Reading an antibody interface on an excisionase

The binder covers a largely helical surface of an excisionase from Streptomycetaceae, along with neighbouring loop and strand residues. It is an antibody Fv, made of one heavy-chain and one light-chain variable domain. Every structure and binding effect described here is a computed prediction, and nothing has been measured.

Target sequence: MPKKPTQHEYLTLNEVLAETRISRSAFYRMRAKGLAPELVPLPSGHLRCTRAALDAWWAARGTTAA

Starting design: VH: QVQLVQSGAEVRKPGASVKVSCKASGDSFKDQYYSWVRQAPGQGLEWMGGIVAIMDEANYAQAFQGRVTITANESTSTAYMELSSLRSEDTAIYYCAREEEYSTYSEYWGAGTLVTVSS VL: DIQMTQSPSTLSASIGDRVTITCRASEGIKKFLAWYQQKPGKAPKLLIYKVSTLQSGAPSRFSGSGSGTDFTLTISSLQPDDFATYYCQQTYDDPYTFGGGTKLEIK

This is the structural model for those sequences.
Amino acid sequence: MPKKPTQHEYLTLNEVLAETRISRSAFYRMRAKGLAPELVPLPSGHLRCTRAALDAWWAARGTTAA
Amino acid sequence: QVQLVQSGAEVRKPGASVKVSCKASGDSFKDQYYSWVRQAPGQGLEWMGGIVAIMDEANYAQAFQGRVTITANESTSTAYMELSSLRSEDTAIYYCAREEEYSTYSEYWGAGTLVTVSS
Amino acid sequence: DIQMTQSPSTLSASIGDRVTITCRASEGIKKFLAWYQQKPGKAPKLLIYKVSTLQSGAPSRFSGSGSGTDFTLTISSLQPDDFATYYCQQTYDDPYTFGGGTKLEIK
């Protein structure tokens, strides 16, 4: 029997900034260039980042995992 | 040093609109988050919404959704807040604020713009 | 929206007193909490961010604590310059709501 998919973990923008230690201005500059972690809008319009998107972003940066 | 210079006091009648400006200087504009906070006489602070110009993304508190429009002009380094369908309870000081670059909290504040709504 | 409830709304105290102001969030905000000081006729001034980090230039008699939903601002020994209104703000999620304020008055 296949297991149910794991429910997505969402982070707020400010959680992403805190976890990555990227300044807000740097994040917006990176996002404008398509280099920031992917953000998706919720129906409310609030932007969120999935844990998977943040992990993929780290992997694409080539950084050493902690 | 960052400075936020707001437009002058405004008087309006009920039903009108008002547009307040906030000109930023001393640092980058397009990638910073600018927010608007109001304070009615003798009352507390009320967050209205904010914008970042480079993403052309504005967000609003639910209480103001449909009446407030927040915009930014990169070429003049100016953020704007427009409030429509004014009522007497919209009489307040309207502040613009900008986050400190390495924090998510508002370090820089304008001096405020008094908007008076009266018959 | 996350509601921020401050108490007390008004506090009377004497110079030298230890003063405690509380702020409660309607849901968990982790450590995304700031405190502002506002004097009459002036814009708010950032005092403490990330719950407990004192802003540059703020007096060391100010301290903050808490996490999750319950937060405290403490003034260890009240000075004349400290009579003002204090606001908490959450920056966990938009709208970035403020508490109702605590007016600190001289007794």

Numbering runs sequentially along each chain and follows no antibody scheme. Binder residues are marked heavy-chain or light-chain, and all other residues belong to the target. At the start, the heavy-chain loops mainly cover the stretch from S23 to A32, which is rich in arginine, while the light-chain loops meet T12, N14, E15, A18, H46 and R48. Each candidate is made from the best design so far, called the parent, and is compared with it.

Q: What does heavy-chain D31M, in CDR-H1, do?

A: The candidate ranks about level with the parent and is set aside. The aspartate rests against S25 and R29 and forms a salt bridge with R29. Methionine gives up the charge pair but still touches R29, and its backbone hydrogen-bonds to S25. Nearby contacts shift too, including new packing against R24, which may offset the loss.

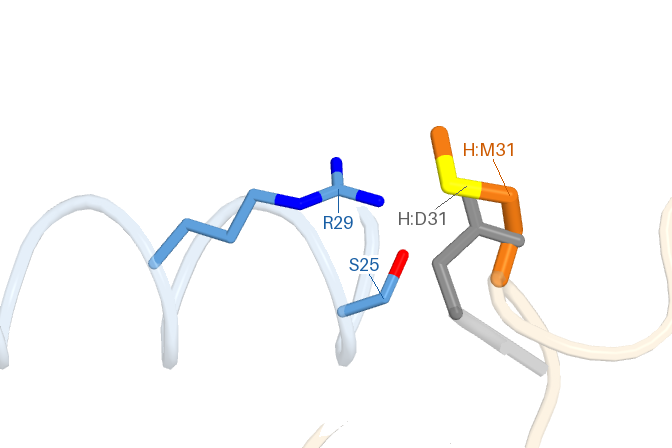
Heavy-chain D31M by S25 and R29, with the old binder laid onto the new pose, the old side chain gray, the new one orange and target residues blue. Only one of the repeated predictions is pictured each time, with dashes for its possible hydrogen bonds; some don't hold up in repeat predictions, and the text doesn't count them.

Q: How does heavy-chain I54L, in CDR-H2, compare?

A: Predicted affinity is essentially unchanged, so the parent stays. Isoleucine touches A32, whereas leucine also reaches Y28 and R29, and heavy-chain M55 gains contact with Y28. The wider contact brings no clear benefit here.

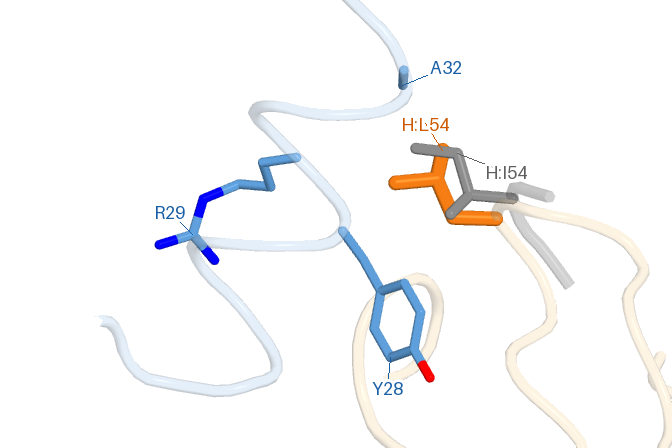
Heavy-chain I54L with target Y28, R29 and A32.

Q: What follows from heavy-chain Y102S, in CDR-H3?

A: Computed binding holds steady, and the mutation is not kept. Tyrosine lies against S23, while the much smaller serine only grazes R21 and S23. Heavy-chain Y33 and V52 pick up contact with R24 as other contacts slip, so the interface may be adjusting to the missing ring.

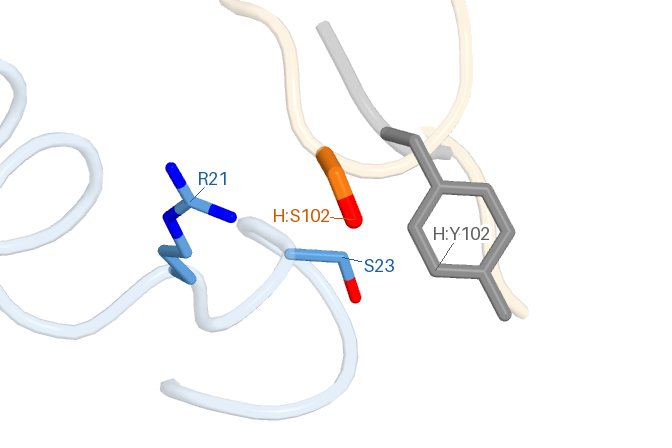
Heavy-chain Y102S with target R21 and S23.

Q: What happens when heavy-chain V52M and light-chain D94Y are made together?

A: The pair is predicted to stabilize the complex, and this candidate becomes the parent. In CDR-H2, valine touches only Y28, but the longer, flexible methionine spans R24, S25 and Y28. In CDR-L3, tyrosine keeps the backbone hydrogen bond and packing with H46, though the aspartate's additional hydrogen bond goes. Light-chain Y96 also gains a hydrogen bond to N14. This comparison alone cannot divide the credit between the mutations.

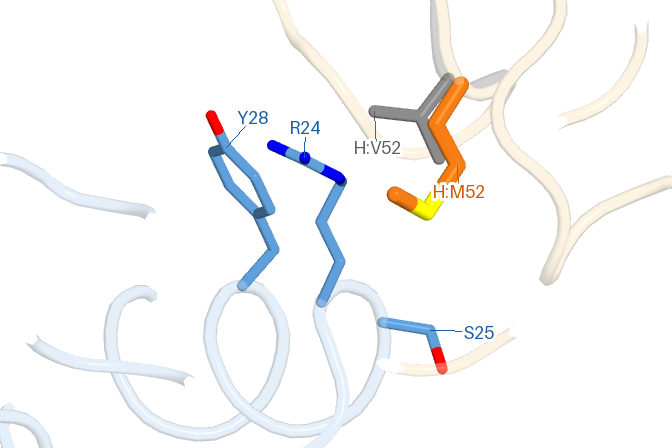
Heavy-chain V52M with target R24, S25 and Y28, the old binder laid onto the new pose.

Q: How does heavy-chain D31L fare?

A: It ranks far lower and is dropped. The parent's aspartate touches S25 and pairs with R29, but with leucine the complex cannot be placed reliably. Losing the charge may contribute, although methionine is tolerated in the starting design, so side-chain shape or the changed parent probably matters too.

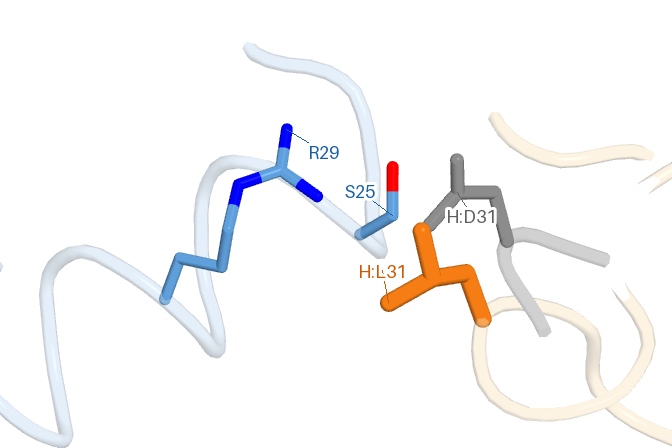
Heavy-chain D31L with target S25 and R29.

Q: What is the effect of light-chain Y94D, which restores the starting residue?

A: Computed binding goes down, so tyrosine stays. Both residues hydrogen-bond to H46 through the backbone, but only tyrosine also lies against it in this parent. The reversal isolates the tyrosine's contribution and suggests that an aromatic ring suits the histidine.

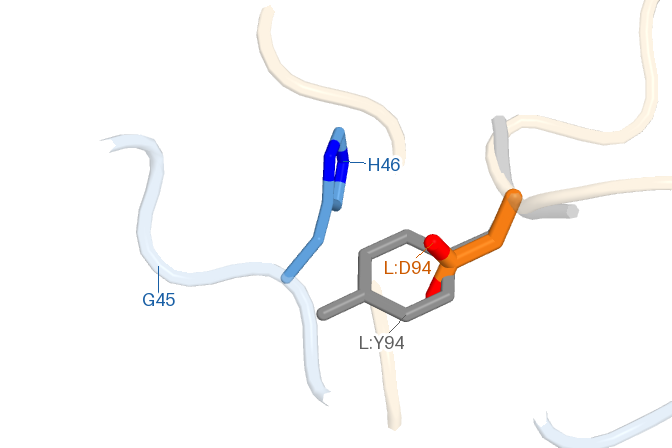
Light-chain Y94D with target G45 and H46.

Q: Where does heavy-chain Y102N rank?

A: It ranks lower than the parent, which is retained. Tyrosine now covers both I22 and S23, and the asparagine model is too uncertain to assign contacts. Since serine is tolerated earlier, the ring is not always required, though it may matter more once it reaches I22.

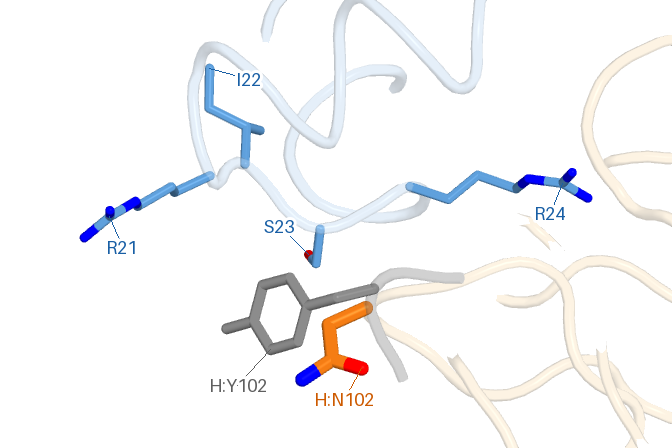
Heavy-chain Y102N with target R21, I22, S23 and R24.

Q: What does light-chain F32Y, in CDR-L1, do?

A: Predicted affinity decreases sharply, and the candidate is rejected. Phenylalanine sits against N14, E15 and A18 on a target helix, while tyrosine yields no dependable binding arrangement. The only addition is a hydroxyl, so a plausible inference is that this spot lacks room or a hydrogen-bonding partner for it.

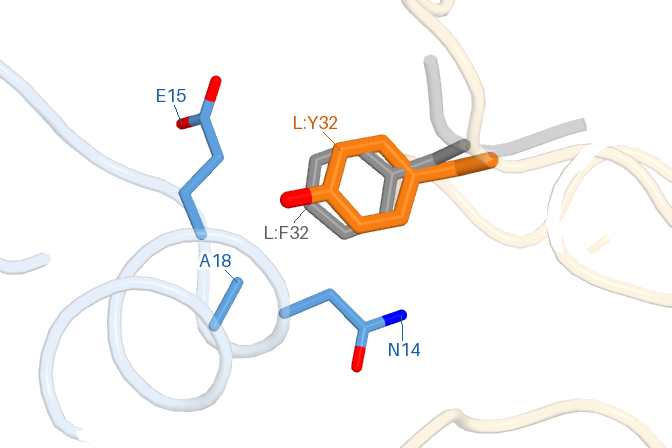
Light-chain F32Y with target N14, E15 and A18.

Q: How does heavy-chain D31N compare?

A: It is expected to be a weaker binder and is not carried forward. Asparagine is close to aspartate in size but neutral, so it cannot form the salt bridge to R29. Its placement is uncertain, but the result suggests that the charge helps in this parent.

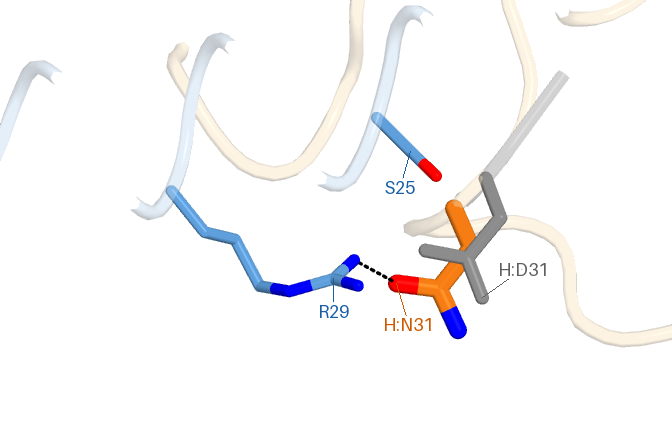
Heavy-chain D31N with target S25 and R29.

Q: What does heavy-chain I54L do in the current parent?

A: Predicted affinity increases, making this the new parent. Isoleucine here touches S25 and Y28, and leucine keeps both while adding R29. Branching farther from the backbone may help it reach the arginine's hydrocarbon stem. The same mutation is neutral in the starting design, so its value appears to depend on its surroundings.

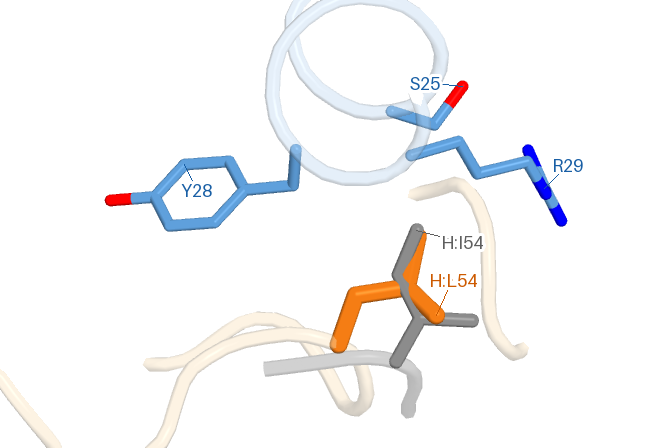
Heavy-chain I54L with target S25, Y28 and R29.

Q: What comes of combining heavy-chain D31N and M52D?

A: The combination is predicted to destabilize the complex severely and is discarded. It removes both the salt bridge to R29 and the methionine that lies across R24, S25 and Y28, and no trustworthy model of the complex emerges. A short, charged aspartate probably replaces that packing poorly, even near an arginine. However, heavy-chain D31N is already unfavorable in the previous parent, so the blame cannot be apportioned.

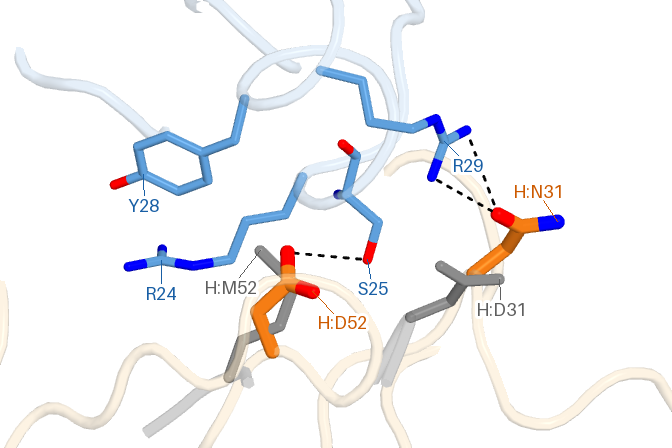
Heavy-chain M52D and D31N with target R24, S25, Y28 and R29.

Q: How does heavy-chain S103T, in CDR-H3, fare?

A: Computed binding goes down steeply, so serine stays. Neither residue makes lasting contact with the target, and the only loss is between heavy-chain L54 and S25. The contacts do little to explain so large a drop, though threonine's extra methyl might disturb the loop's shape.

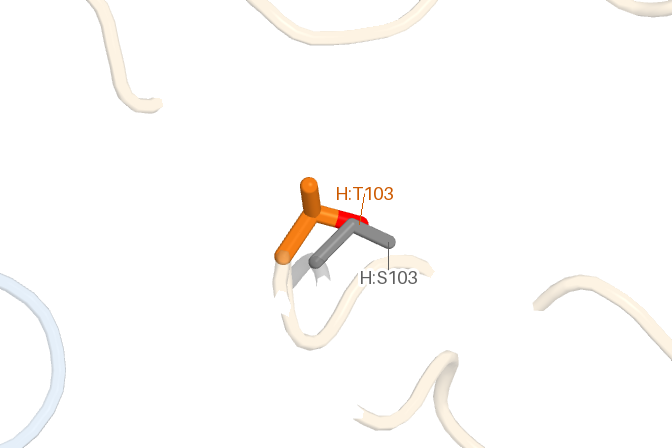
Heavy-chain S103T, with no target residue near enough to draw.

Q: What follows from light-chain Y96T, in CDR-L3?

A: The candidate ranks lower and is passed over. Tyrosine hydrogen-bonds to N14, whereas threonine carries its hydroxyl on a much shorter side chain and scarcely reaches it. Light-chain Y94 also loses its packing against H46. New hydrogen bonds from heavy-chain T104 to N14 and heavy-chain E101 to the R24 backbone apparently fail to compensate.

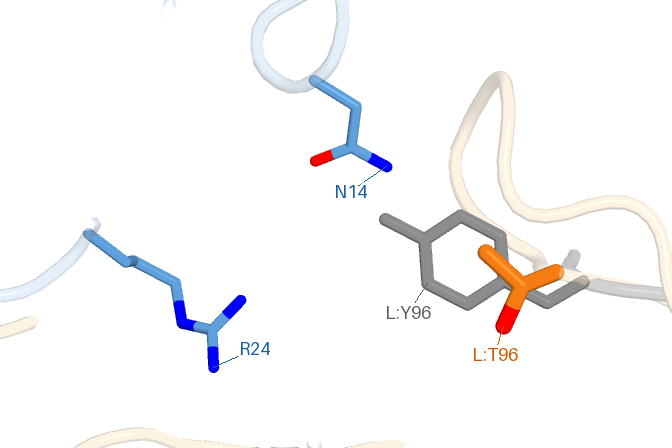
Light-chain Y96T with target N14 and R24.

Q: What is the effect of light-chain Y92I, also in CDR-L3?

A: This candidate is expected to be a stronger binder and takes over as the parent. Isoleucine keeps the backbone hydrogen bond to T12 and the packing against E15, but loses the tyrosine's packing against T12 and its hydrogen bond to E15. The contacts do not explain the gain. A compact hydrophobic side chain may simply fit more comfortably.

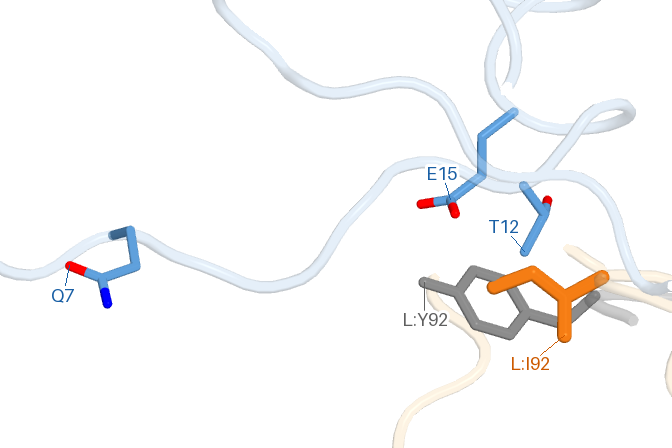
Light-chain Y92I with target Q7, T12 and E15.

Q: Where does heavy-chain E57I, in CDR-H2, rank?

A: It ranks much lower, and the parent stands. The glutamate has no persistent target contact in this parent, while isoleucine reaches Y28. Heavy-chain E101 gains hydrogen bonds, but heavy-chain M52 loses R24, heavy-chain M55 loses Y28 and heavy-chain T104 loses N14. The new contact seems to come at the expense of established packing.

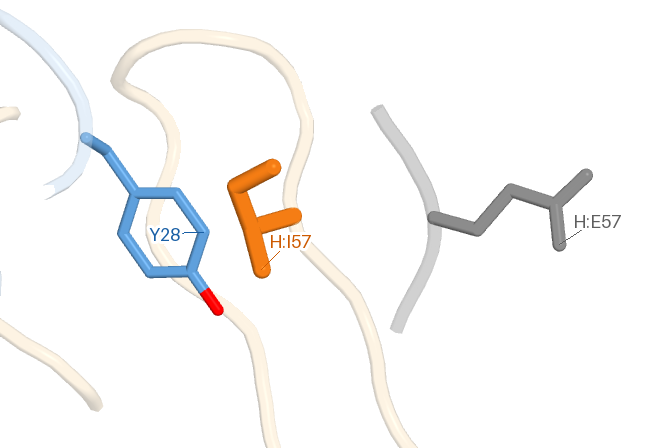
Heavy-chain E57I with target Y28, the old binder laid onto the new pose.

Q: What happens when heavy-chain M55Y accompanies heavy-chain E57I?

A: Predicted affinity stays about where it is in the parent, so neither mutation is kept. Isoleucine again touches Y28, and tyrosine extends the methionine's contact with Y28 to include R29 and A32. Given the result for heavy-chain E57I alone, the broad ring appears to offset that penalty. Its effect by itself is untested.

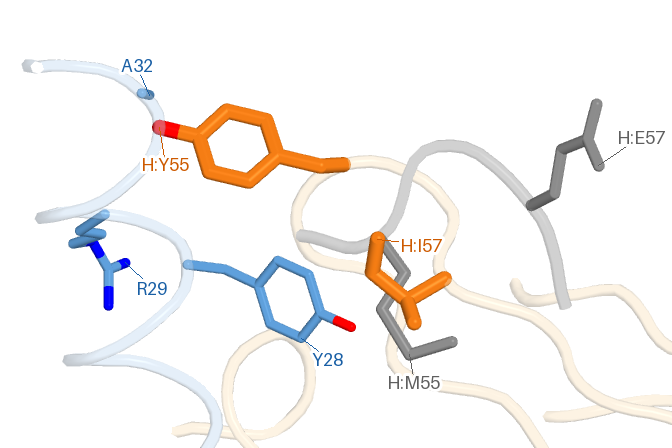
Heavy-chain M55Y and E57I with target Y28, R29 and A32.

Q: What does light-chain T91L, in CDR-L3, do?

A: It is predicted to destabilize the complex greatly and is left behind. The backbone hydrogen bond to N14 survives, but heavy-chain Y102 loses contact with I22. The bulkier leucine may crowd the neighbouring CDR-H3 loop, although the contacts alone do not establish this.

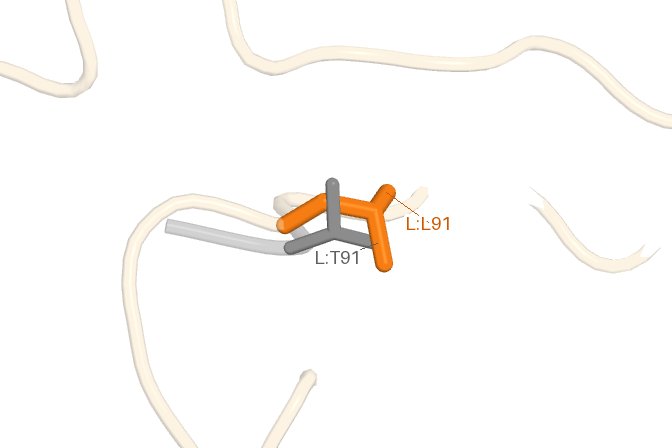
Light-chain T91L, with no target residue close enough to be shown.

The best design overall carries heavy-chain V52M and I54L with light-chain Y92I and D94Y. It ranks far higher than the starting design, and its interface is predicted with confidence.

Final design: VH: QVQLVQSGAEVRKPGASVKVSCKASGDSFKDQYYSWVRQAPGQGLEWMGGIMALMDEANYAQAFQGRVTITANESTSTAYMELSSLRSEDTAIYYCAREEEYSTYSEYWGAGTLVTVSS VL: DIQMTQSPSTLSASIGDRVTITCRASEGIKKFLAWYQQKPGKAPKLLIYKVSTLQSGAPSRFSGSGSGTDFTLTISSLQPDDFATYYCQQTIDYPYTFGGGTKLEIK

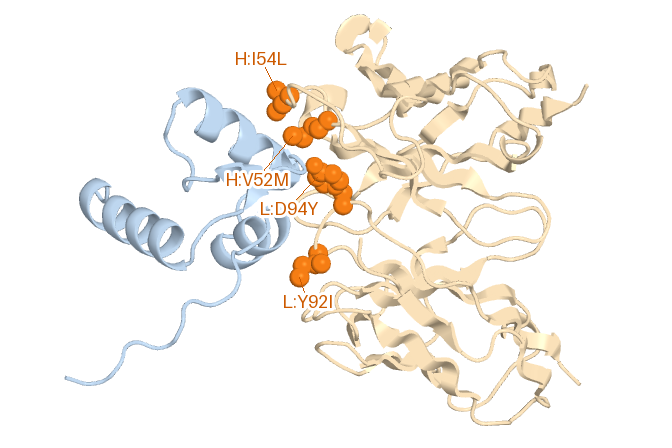
The whole final complex, with the target pale blue, the binder pale orange and side chains that differ from the start as orange spheres.

On the target helix bearing R24, S25, Y28 and R29, the predictions favor hydrophobic packing flanked by acidic residues. Heavy-chain M52, L54 and M55 cover the helix, while heavy-chain D31 pairs with R29 and heavy-chain E99 with R24. Heavy-chain Y102 covers the adjoining I22 and S23.

Around N14, E15 and A18, they favor phenylalanine at light-chain 32, compact isoleucine at light-chain 92 and a tyrosine at light-chain 96 long enough to hydrogen-bond to N14. H46 is best served by the ring of light-chain Y94. Salt bridges from light-chain K30 to E15 and light-chain D93 to R48 are present at both start and finish, though no mutation tests them.

The predictions argue against leucine or asparagine at heavy-chain 31, asparagine at heavy-chain 102, a hydroxyl on light-chain F32, and isoleucine at heavy-chain 57 on its own. They also favor keeping heavy-chain S103 and light-chain T91 small, since extra bulk is costly at both even though neither side chain makes a lasting contact with the target.